Mutating an antibody Fv against a PIN domain-containing protein

The starting design was an antibody Fv with no well-defined position on its target, a PIN domain-containing protein from the Microgenomates group. All structures and outcomes described here were predicted by computation, and none was measured in an experiment.

Target sequence: MQKFLVDTNVWIDFLNKRENAIDLINKLTQTGEVFSSILTIIELRAGWTDEKSRHFLPIFYAQTKIIDISIEIAELAGRFLQVYKTKGISLSTVDTIIGSTAIMENCQLVTGNKKDFPMPEIKLYEIEE

Starting Fv: VH: EVQLVQSGAEVKKPGSSVKVSCKASGYTFDDDAFHWVRQAPGQSLEWIGYIKRKDGKTDYNQKFKNRATLTVDNPTNTAYMELSSLRSEDTAFYYCVNDLGYIDYWGQGTLVTVSS VL: DIQLTQSPSTLSASVGDRVTITCRASESKKKVSFLGITWFQQKPGKAPKLLMYAGKLLHSGVPSRFSGSGSGTEFTLTISSLQPDDFATYYCQQDRNYRWSFGQGTKVEVK

Predicted starting complex, target first:
């Protein structure tokens, strides 16, 4: 069964009723299991008032399972930050944790920002036209 | 909680126009929209159109596109629906609906009666 | 635009009955998402009351005897054991990019 780790920007589009994001999430749900990093909760909550959070979080939780940050995920993310820094590439800590989660949990990463995930170990989901 | 209070009932003659107001309170306004829905007596619900608060973008049911105009006055937090060229078939309850995405809040309804 | 057809149009039932209302979406270039399905309850002289959103999530204060399901173009609202307060008209509604459609309604009345 295929496993998909959906990045925060896709969820933002989904929760804003963007047609392409709704169609994408429905297709992933029909094809396999949909996961999100626990960091996605932080990112969504940071953009919402208390009222909006009470309304939107149940919708989000109904669509996805949540993956915690394990020690192994944290160590892999730290290694990526160090290795890419030596190459002159400054990775986002949040994106690197999400990418490391996809690797450690054998998920295809679903994101609209493929350039933020230059690590070849990450299996990127190919969004069709 | 979000509360929508609509203007009072109207009696209009055919060929005239009506403008219904809908004042919202108790809510933050990010990325919401106002929809208008009507229901003729004994009939089903009929969608008229929407307006997004932030940028004023509108779209309409094709049936109403040339007769309905939706606006929002942000300083007063009030949405408006104007329906022109009224006919007897336009006699209905008109509801404003504040759309917060996957949940909405309904006004109490405004009866518009069109008769000679 | 997507058309929604409810069945039955009228349903006679007794307290305690299991009631199922069906909402079927017209075929279109874009499929209707279950997550875009909302159900409303309406009693005479009142505005429609939100019952369920995102296809199956109960609005605050709605009893657990209400449930929603669906796949493809067919969506259902089920009342597991009808109560006196449940005699009302029920509407399904779809939302795709802020364009709404309503079913014609299903009146649940005393047998």
């Amino acid at each position: 069964m295929q496993k998909f780790l959906v990045d925060t920007n896709v969820w933002i589009d989904f929760l804003n009723k963007r047609e392409n994001a709704i169609d994408l999430i429905n297709k992933l749900t029909q094809t396999g299991e949909v996961f999100s990093s626990i960091l996605t909760i932080i990112e969504l909550r940071a953009g919402w008032t208390d009222e909006k959070s009470r309304h939107f979080l149940p919708i989000f939780y109904a669509q996805t399972k949540i993956i915690d940050i394990s020690i192994e995920i944290a160590e892999l993310a730290g290694r990526f930050l160090q290795v890419y820094k030596t190459k002159g590439i400054s990775l986002s800590t949040v994106d690197t944790i999400i990418g490391s989660t996809a690797i450690m949990e054998n998920c295809q990463l679903v994101t609209g920002n493929k350039k933020d995930f230059p690590m070849p170990e990450i299996k990127l989901y190919e969004i069709e036209e | 909680e979000v509360q929508l209070v609509q203007s009072g009932a109207e009696v209009k003659k055919p060929g005239s126009s009506v403008k219904v107001s809908c004042k919202a309170s108790g809510y933050t306004f990010d990325d919401d929209a106002f929809h208008w829905v009507r229901q003729a007596p004994g009939q089903s619900l009929e969608w008229i159109g929407y307006i997004k608060r932030k940028d004023g973008k509108t779209d309409y049911n094709q049936k109403f596109k040339n007769r309905a105009t939706l606006t929002v006055d942000n300083p007063t937090n009030t949405a408006y629906m104007e329906l022109s060229s009224l006919r007897s078939e336009d006699t209905a309850f008109y509801y404003c609906v504040n759309d917060l995405g996957y949940i909405d809040y309904w006004g109490q309804g405004t009866l518009v009666t069109v008769s000679s | 635009d997507i058309q929604l057809t409810q069945s039955p149009s009228t349903l006679s039932a007794s307290v305690g009955d299991r009631v199922t209302i069906t909402c079927r979406a017209s075929e279109s270039k874009k499929k209707v998402s279950f997550l875009g399905i909302t159900w409303f309850q309406q009693k005479p002289g009142k505005a429609p009351k939100l019952l369920m959103y995102a296809g199956k999530l109960l609005h605050s204060g709605v009893p657990s005897r209400f449930s929603g399901s669906g796949s493809g173009t067919e969506f259902t609202l089920t009342i597991s054991s009808l109560q006196p307060d449940d005699f009302a008209t029920y509407y399904c509604q779809q939302d795709r990019n802020y364009r709404w459609s309503f079913g014609q309604g299903t009146k649940v009345e005393v047998k």

HC and LC mark the binder's heavy and light chains. Numbering is sequential along each chain and follows no antibody scheme.

1. HC T28A, HC L100S and LC Y98D together underperformed the starting design in silico. They removed a hydroxyl from CDR-H1, made a hydrophobic CDR-H3 position small and polar, and replaced a CDR-L3 aromatic with an acid. Neither design could be placed reliably, so contacts offered no explanation.

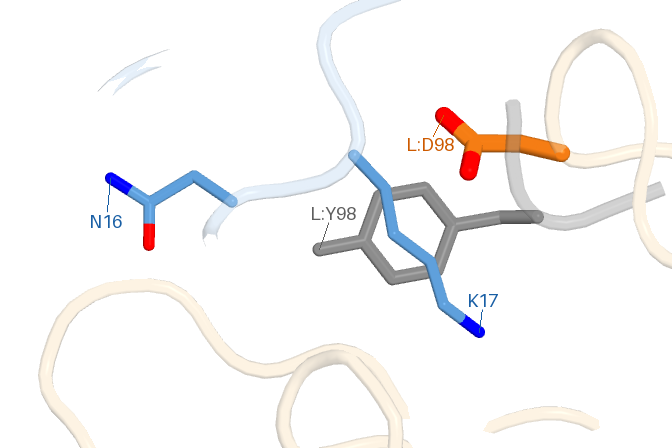
LC Y98D is shown with the old side chain in gray, the new one in orange, and target Asn16 and Lys17 in blue. Dashes in these pictures mark polar contacts in a single prediction; the description keeps to bonds found in a majority of the models.

2. HC G26E, HC D30K and LC Y53D also underperformed the start. This variant added an acid and reversed a charge in CDR-H1, and put a carboxylate in place of a framework ring. The binding mode stayed uncertain, and the starting design remained the current lead.

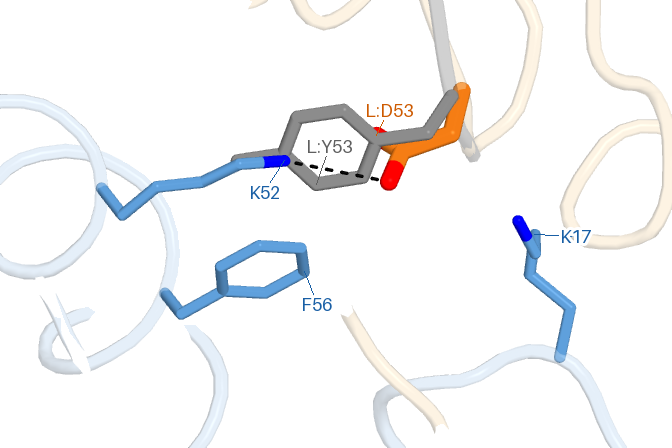
LC Y53D appears with target Lys17, Lys52 and Phe56, the old binder superimposed on the new pose.

3. With HC L100F and LC R96S, the Fv again underperformed. CDR-H3 received a bulkier side chain and CDR-L3 lost a positive charge, but without a dependable pose, neither change could be tied to an interaction.

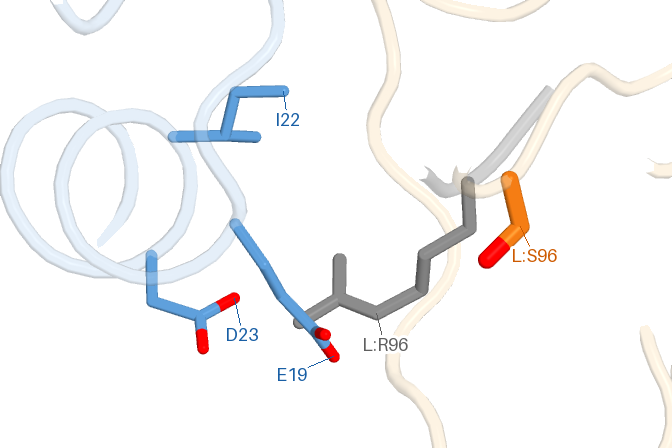
LC R96S is drawn with target Glu19, Ile22 and Asp23.

4. HC L100A, LC K30R and LC D95E outperformed the start in silico, and this variant became the current lead. A defined pose emerged, with the HC Ala100 backbone hydrogen bonded to target His55. In CDR-L3, LC Glu95 lay against target Lys17 and formed a salt bridge with it, while LC Arg30 in CDR-H1 had no consistent partner. Glutamate's extra methylene may have helped it meet the lysine, although no mutation was tested alone.

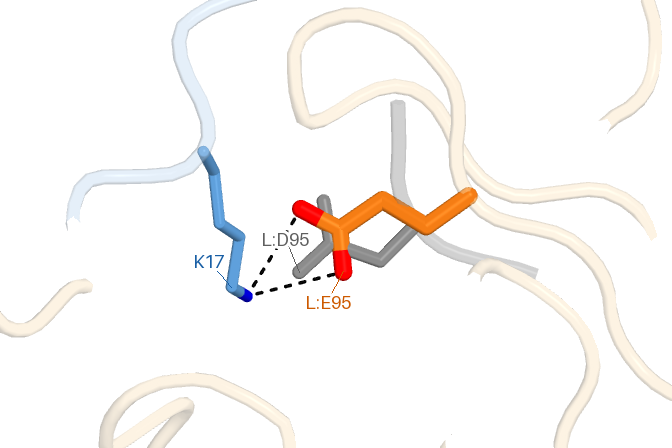
LC D95E is shown beside target Lys17.

5. The CDR-H3 pair HC A100L and HC G101I outperformed the current lead by a wide margin, and both were carried forward. Each position kept its backbone hydrogen bond to target His55. The restored HC Leu100 also packed against that histidine, and HC Ile101 reached target Lys17 and Phe56, plausibly filling space that glycine had left empty. In CDR-H1, HC Thr28 gained hydrogen bonding and HC Phe29 gained packing with target Glu51. Meanwhile, HC Tyr27 lost its hold on target Thr49 and Glu51, and LC Leu57 left target Ile59.

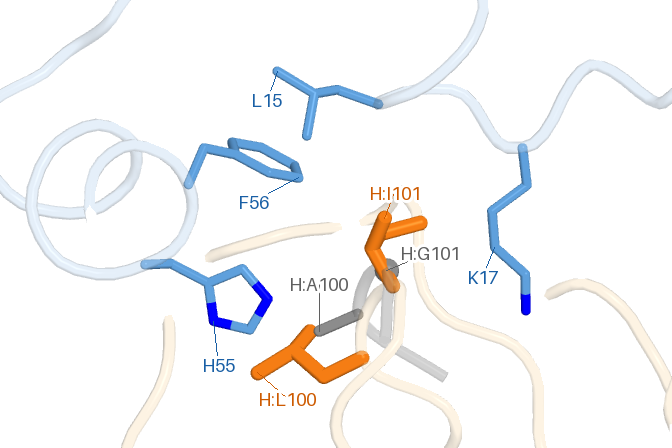
HC G101I and HC A100L appear with target Leu15, Lys17, His55 and Phe56.

6. HC T28V with LC L35V underperformed the current lead. HC Thr28 had hydrogen bonded to target Glu51 through backbone and side chain, whereas valine, similar in shape but lacking the hydroxyl, made no lasting contact. In CDR-L1, LC Leu35 had spanned target Phe14, Ile25 and Asn26, and the shorter valine reached only Phe14. The salt bridge from HC Asp31 to target Lys52 also disappeared, and new packing elsewhere apparently failed to compensate.

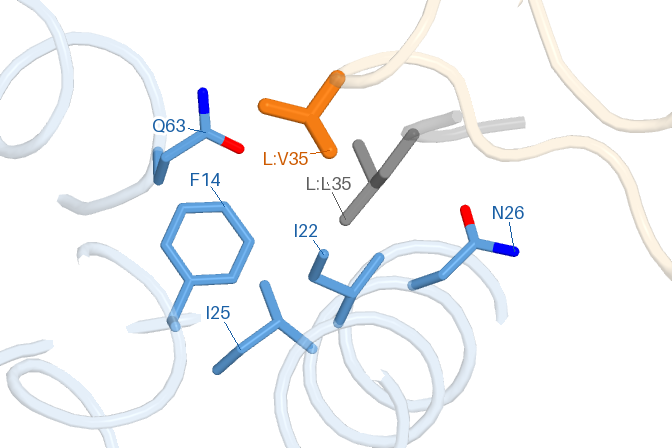
LC L35V is drawn with target Phe14, Ile22, Ile25, Asn26 and Gln63.

7. LC Y53F and LC E95D roughly matched the current lead and were not kept. Either ring at LC framework position 53 rested on target Ile59, suggesting that the hydroxyl mattered little. LC Asp95 preserved the salt bridge to target Lys17, though it sat near the like charge of target Glu19. Either acid therefore seemed adequate here, which cautions against crediting variant 4 to glutamate alone.

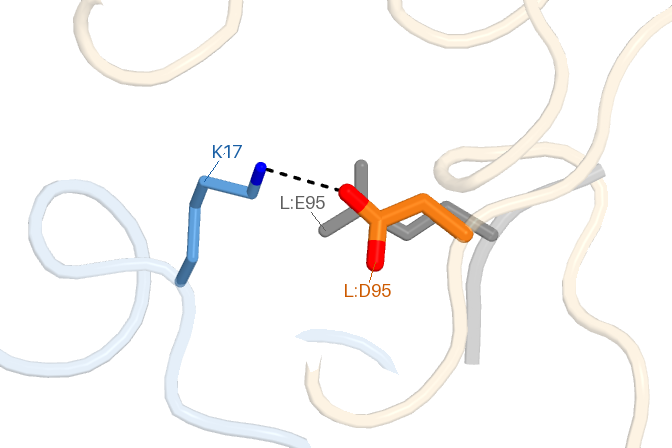
LC E95D is shown with target Lys17.

8. The variant carrying HC T28H, HC L100Q and HC Y102M underperformed badly and could no longer be placed with confidence. In the current lead, HC Tyr102 of CDR-H3 packed against target Phe14, Lys17 and Ile59 and hydrogen bonded to the Phe14 backbone. Methionine offered neither ring nor hydroxyl, a plausible cost, but the other mutations also replaced residues that had engaged target Glu51 and His55.

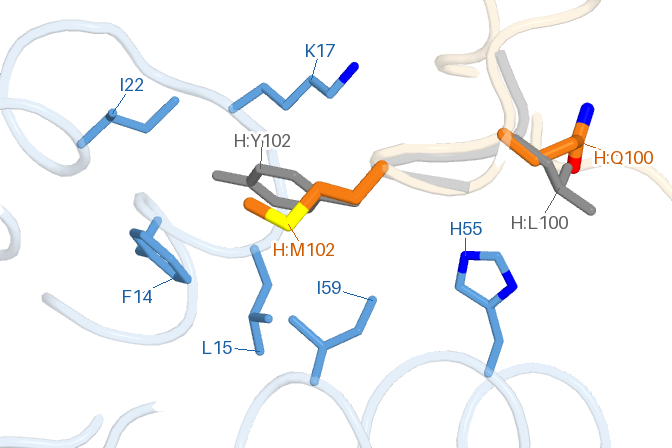
HC Y102M and HC L100Q appear with target residues including Phe14, Lys17, His55 and Ile59.

9. HC Y27S plus HC Y102W outperformed the current lead in silico and replaced it. HC Trp102 retained tyrosine's packing partners, added target Ile22 and Phe56, and hydrogen bonded to the backbone of target Leu15 instead of Phe14. The larger indole probably covered this mostly hydrophobic patch better while still supplying a donor. HC Ser27 hydrogen bonded to target Glu51, which tyrosine had only grazed. Elsewhere, LC Arg30 gained a salt bridge to target Glu19 and LC Ser33 a hydrogen bond to target Asp23, while HC Asp99 lost its salt bridge to target Lys17. The credit could not be divided between the mutations.

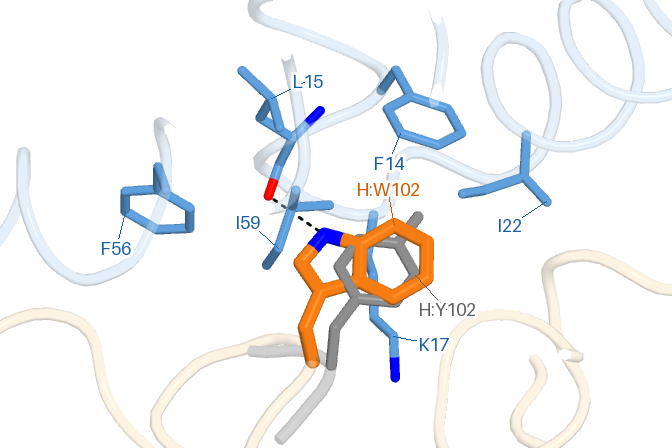
HC Y102W is drawn among target Phe14, Leu15, Lys17, Ile22, Phe56 and Ile59.

10. Combining HC S27Y, HC W102F and LC R30K gave a variant that underperformed. HC Phe102 kept much of tryptophan's packing but lost target Phe56 and, having no side-chain donor, the bond to target Leu15. HC Tyr27 again only brushed target Glu51. LC Arg30 had formed salt bridges with target Glu19 and Asp23, yet lysine held neither, perhaps because arginine's broad guanidinium group bridges neighboring acids more easily.

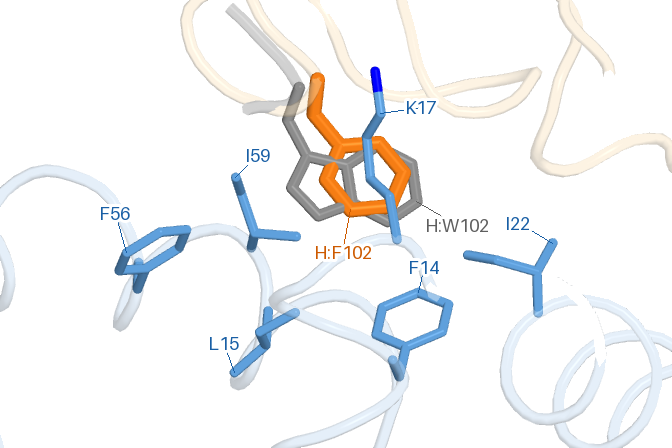
HC W102F is shown with target Phe14, Leu15, Lys17, Ile22, Phe56 and Ile59.

11. HC D31W, HC W102I and LC F34N underperformed the current lead by a large margin. The pose shifted, and HC Ile102 touched only target His55, leaving the patch tryptophan had covered. HC Trp31 found nothing to replace aspartate's salt bridge to target Lys52. LC Asn34 kept phenylalanine's backbone bond to target Asn26 and added contacts with target Phe14, Ile25, Thr29 and Gln63, but these apparently could not offset the HC losses.

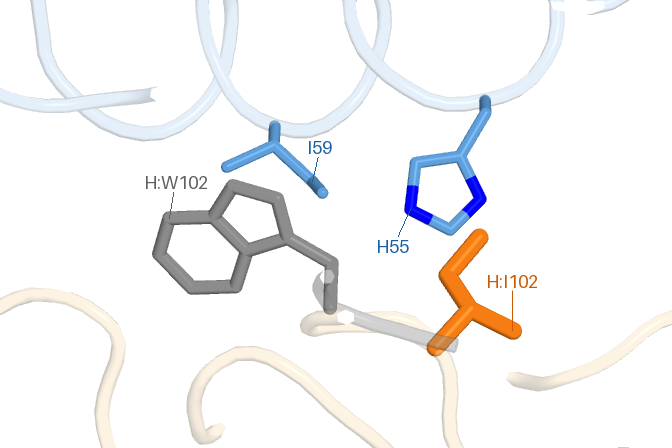
HC W102I appears with target His55 and Ile59, the old binder overlaid on the new pose.

12. With HC W102Y and LC L57W, the design heavily underperformed in silico. HC Tyr102 returned to its smaller footprint, without target Ile22 or Phe56. In CDR-L2, LC Leu57 had lain against target Ile59 and Ala62; tryptophan kept Ala62 but exchanged Ile59 for packing and a hydrogen bond with target Gln63. LC Phe34 and Leu35 lost their backbone bonds to target Asn26, so the added bulk may have disturbed the seating of CDR-L1.

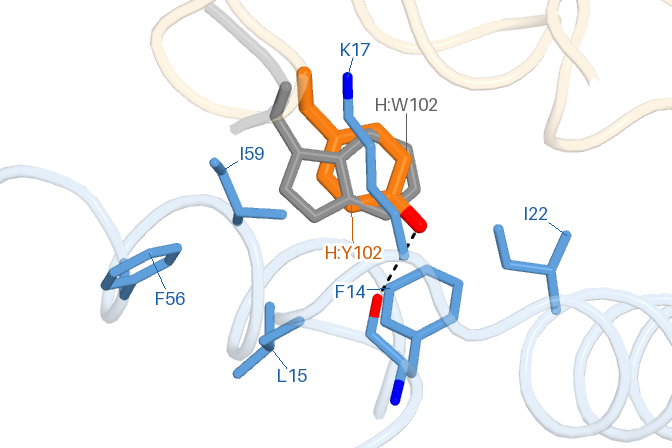
HC W102Y is drawn with target Phe14, Leu15, Lys17, Ile22, Phe56 and Ile59.

13. HC W102V, LC S33N and LC L35Y severely underperformed, leaving no reliable pose. Valine was probably too small to cover tryptophan's patch. However, the variant also replaced LC Ser33, which had bonded to target Asp23, and LC Leu35, which had fitted against target Phe14, Ile25 and Asn26, so the cause remained unresolved.

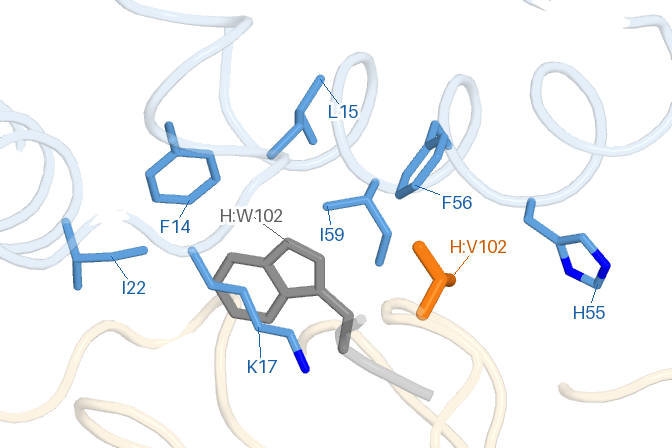
HC W102V is shown with target residues including Phe14, Lys17, His55, Phe56 and Ile59.

14. The combination of HC S27Y, HC W102Y and LC L35F underperformed the current lead. The HC reversions gave up serine's hydrogen bond to target Glu51 and tryptophan's reach to target Ile22 and Phe56. LC Phe35 packed more widely than leucine, adding target Ile22 and Gln63, but lost the backbone bond to target Asn26. Whatever that ring contributed, it did not make up for undoing variant 9.

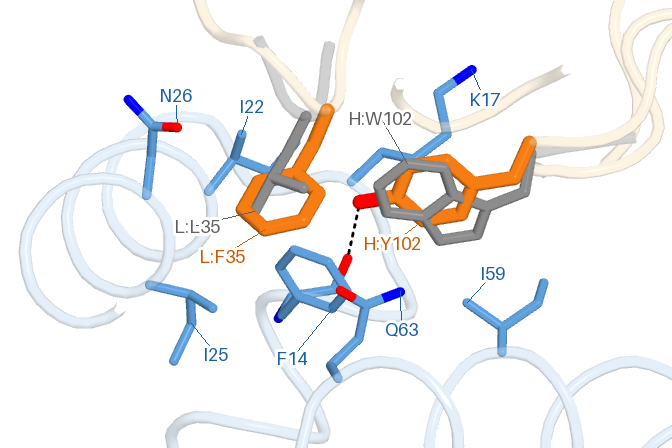
HC W102Y and LC L35F appear with target residues including Phe14, Ile22, Asn26, Ile59 and Gln63.

15. HC W102Y paired with LC R30K likewise underperformed. HC Tyr102 bonded to the target Phe14 backbone but again missed Ile22 and Phe56, and LC Lys30 did not sustain arginine's salt bridges to target Glu19 and Asp23. The CDR-L1 backbone bonds to target Asn26 were lost too. As in variant 10, conserving aromaticity and charge did not conserve the contacts.

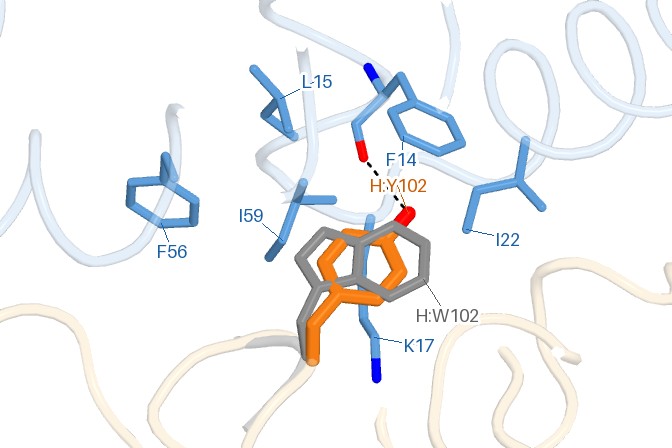
HC W102Y is shown among target Phe14, Leu15, Lys17, Ile22, Phe56 and Ile59.

16. LC S33L and LC Y53D underperformed sharply in silico. LC Ser33 had hydrogen bonded to target Asp23 and packed against Asn26, whereas leucine only skimmed target Asn26, Thr29 and Gln30. LC Asp53 lost tyrosine's contact with target Ile59, and the CDR-L1 backbone bonds to target Asn26 disappeared. Both mutations looked chemically mismatched, since one offered a hydrocarbon to a polar site and the other a charge to a hydrophobic one.

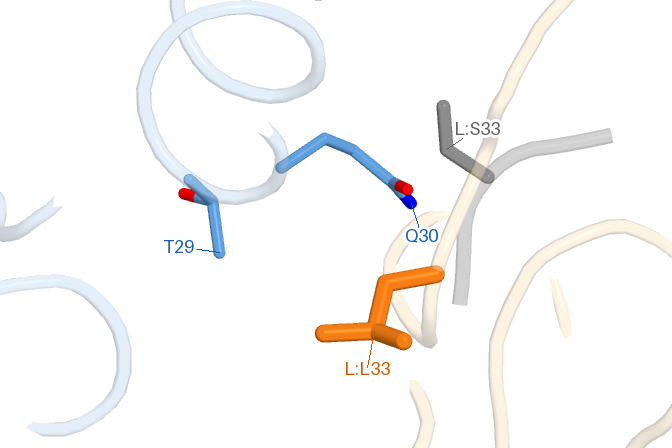
LC S33L is drawn with target Thr29 and Gln30, the old binder superimposed on the new pose.

The best design overall was variant 9, which far outperformed the start in silico and had a confidently predicted interface. It carried HC Y27S, G101I and Y102W together with LC K30R and D95E, while HC position 100 had returned to its original leucine.

Final Fv: VH: EVQLVQSGAEVKKPGSSVKVSCKASGSTFDDDAFHWVRQAPGQSLEWIGYIKRKDGKTDYNQKFKNRATLTVDNPTNTAYMELSSLRSEDTAFYYCVNDLIWIDYWGQGTLVTVSS VL: DIQLTQSPSTLSASVGDRVTITCRASESKRKVSFLGITWFQQKPGKAPKLLMYAGKLLHSGVPSRFSGSGSGTEFTLTISSLQPDDFATYYCQQERNYRWSFGQGTKVEVK

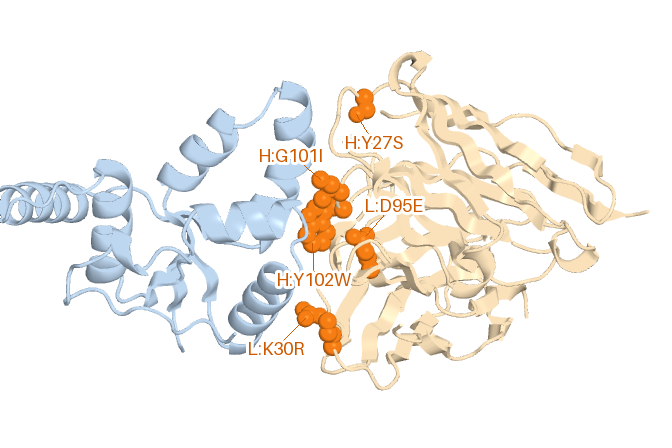
The whole final complex is shown with the target in pale blue, the binder in pale orange, and side chains that differ from the start as orange spheres.

For this target, the predictions favored a hydrophobic CDR-H3 at the center of the interface. HC position 102 appeared to suit a large aromatic with a hydrogen bond donor, as tryptophan covered target Phe14, Lys17, Ile22, Phe56 and Ile59 and bonded to the Leu15 backbone. Beside it, HC Ile101 added aliphatic packing, and the backbone at HC positions 100 and 101 held target His55. HC Phe29, LC Leu35, LC Leu57 and an aromatic at LC position 53 extended the packed surface.

Around that center, the predictions favored complementary polar groups. These were small hydroxyl residues at HC positions 27 and 28 for target Glu51, and acids at HC position 31 and LC position 95 for target Lys52 and Lys17, respectively. LC Arg30 and Arg96 met target Glu19 and Asp23, LC Ser33 also bonded to Asp23, and the CDR-L1 backbone engaged target Asn26.

The most strongly disfavored variants removed the aromatic at HC position 102, put tryptophan at LC position 57, or combined a hydrophobic LC position 33 with an acidic position 53. Each of these changes came with other mutations, so the case for avoiding any one of them is an inference from predicted combinations.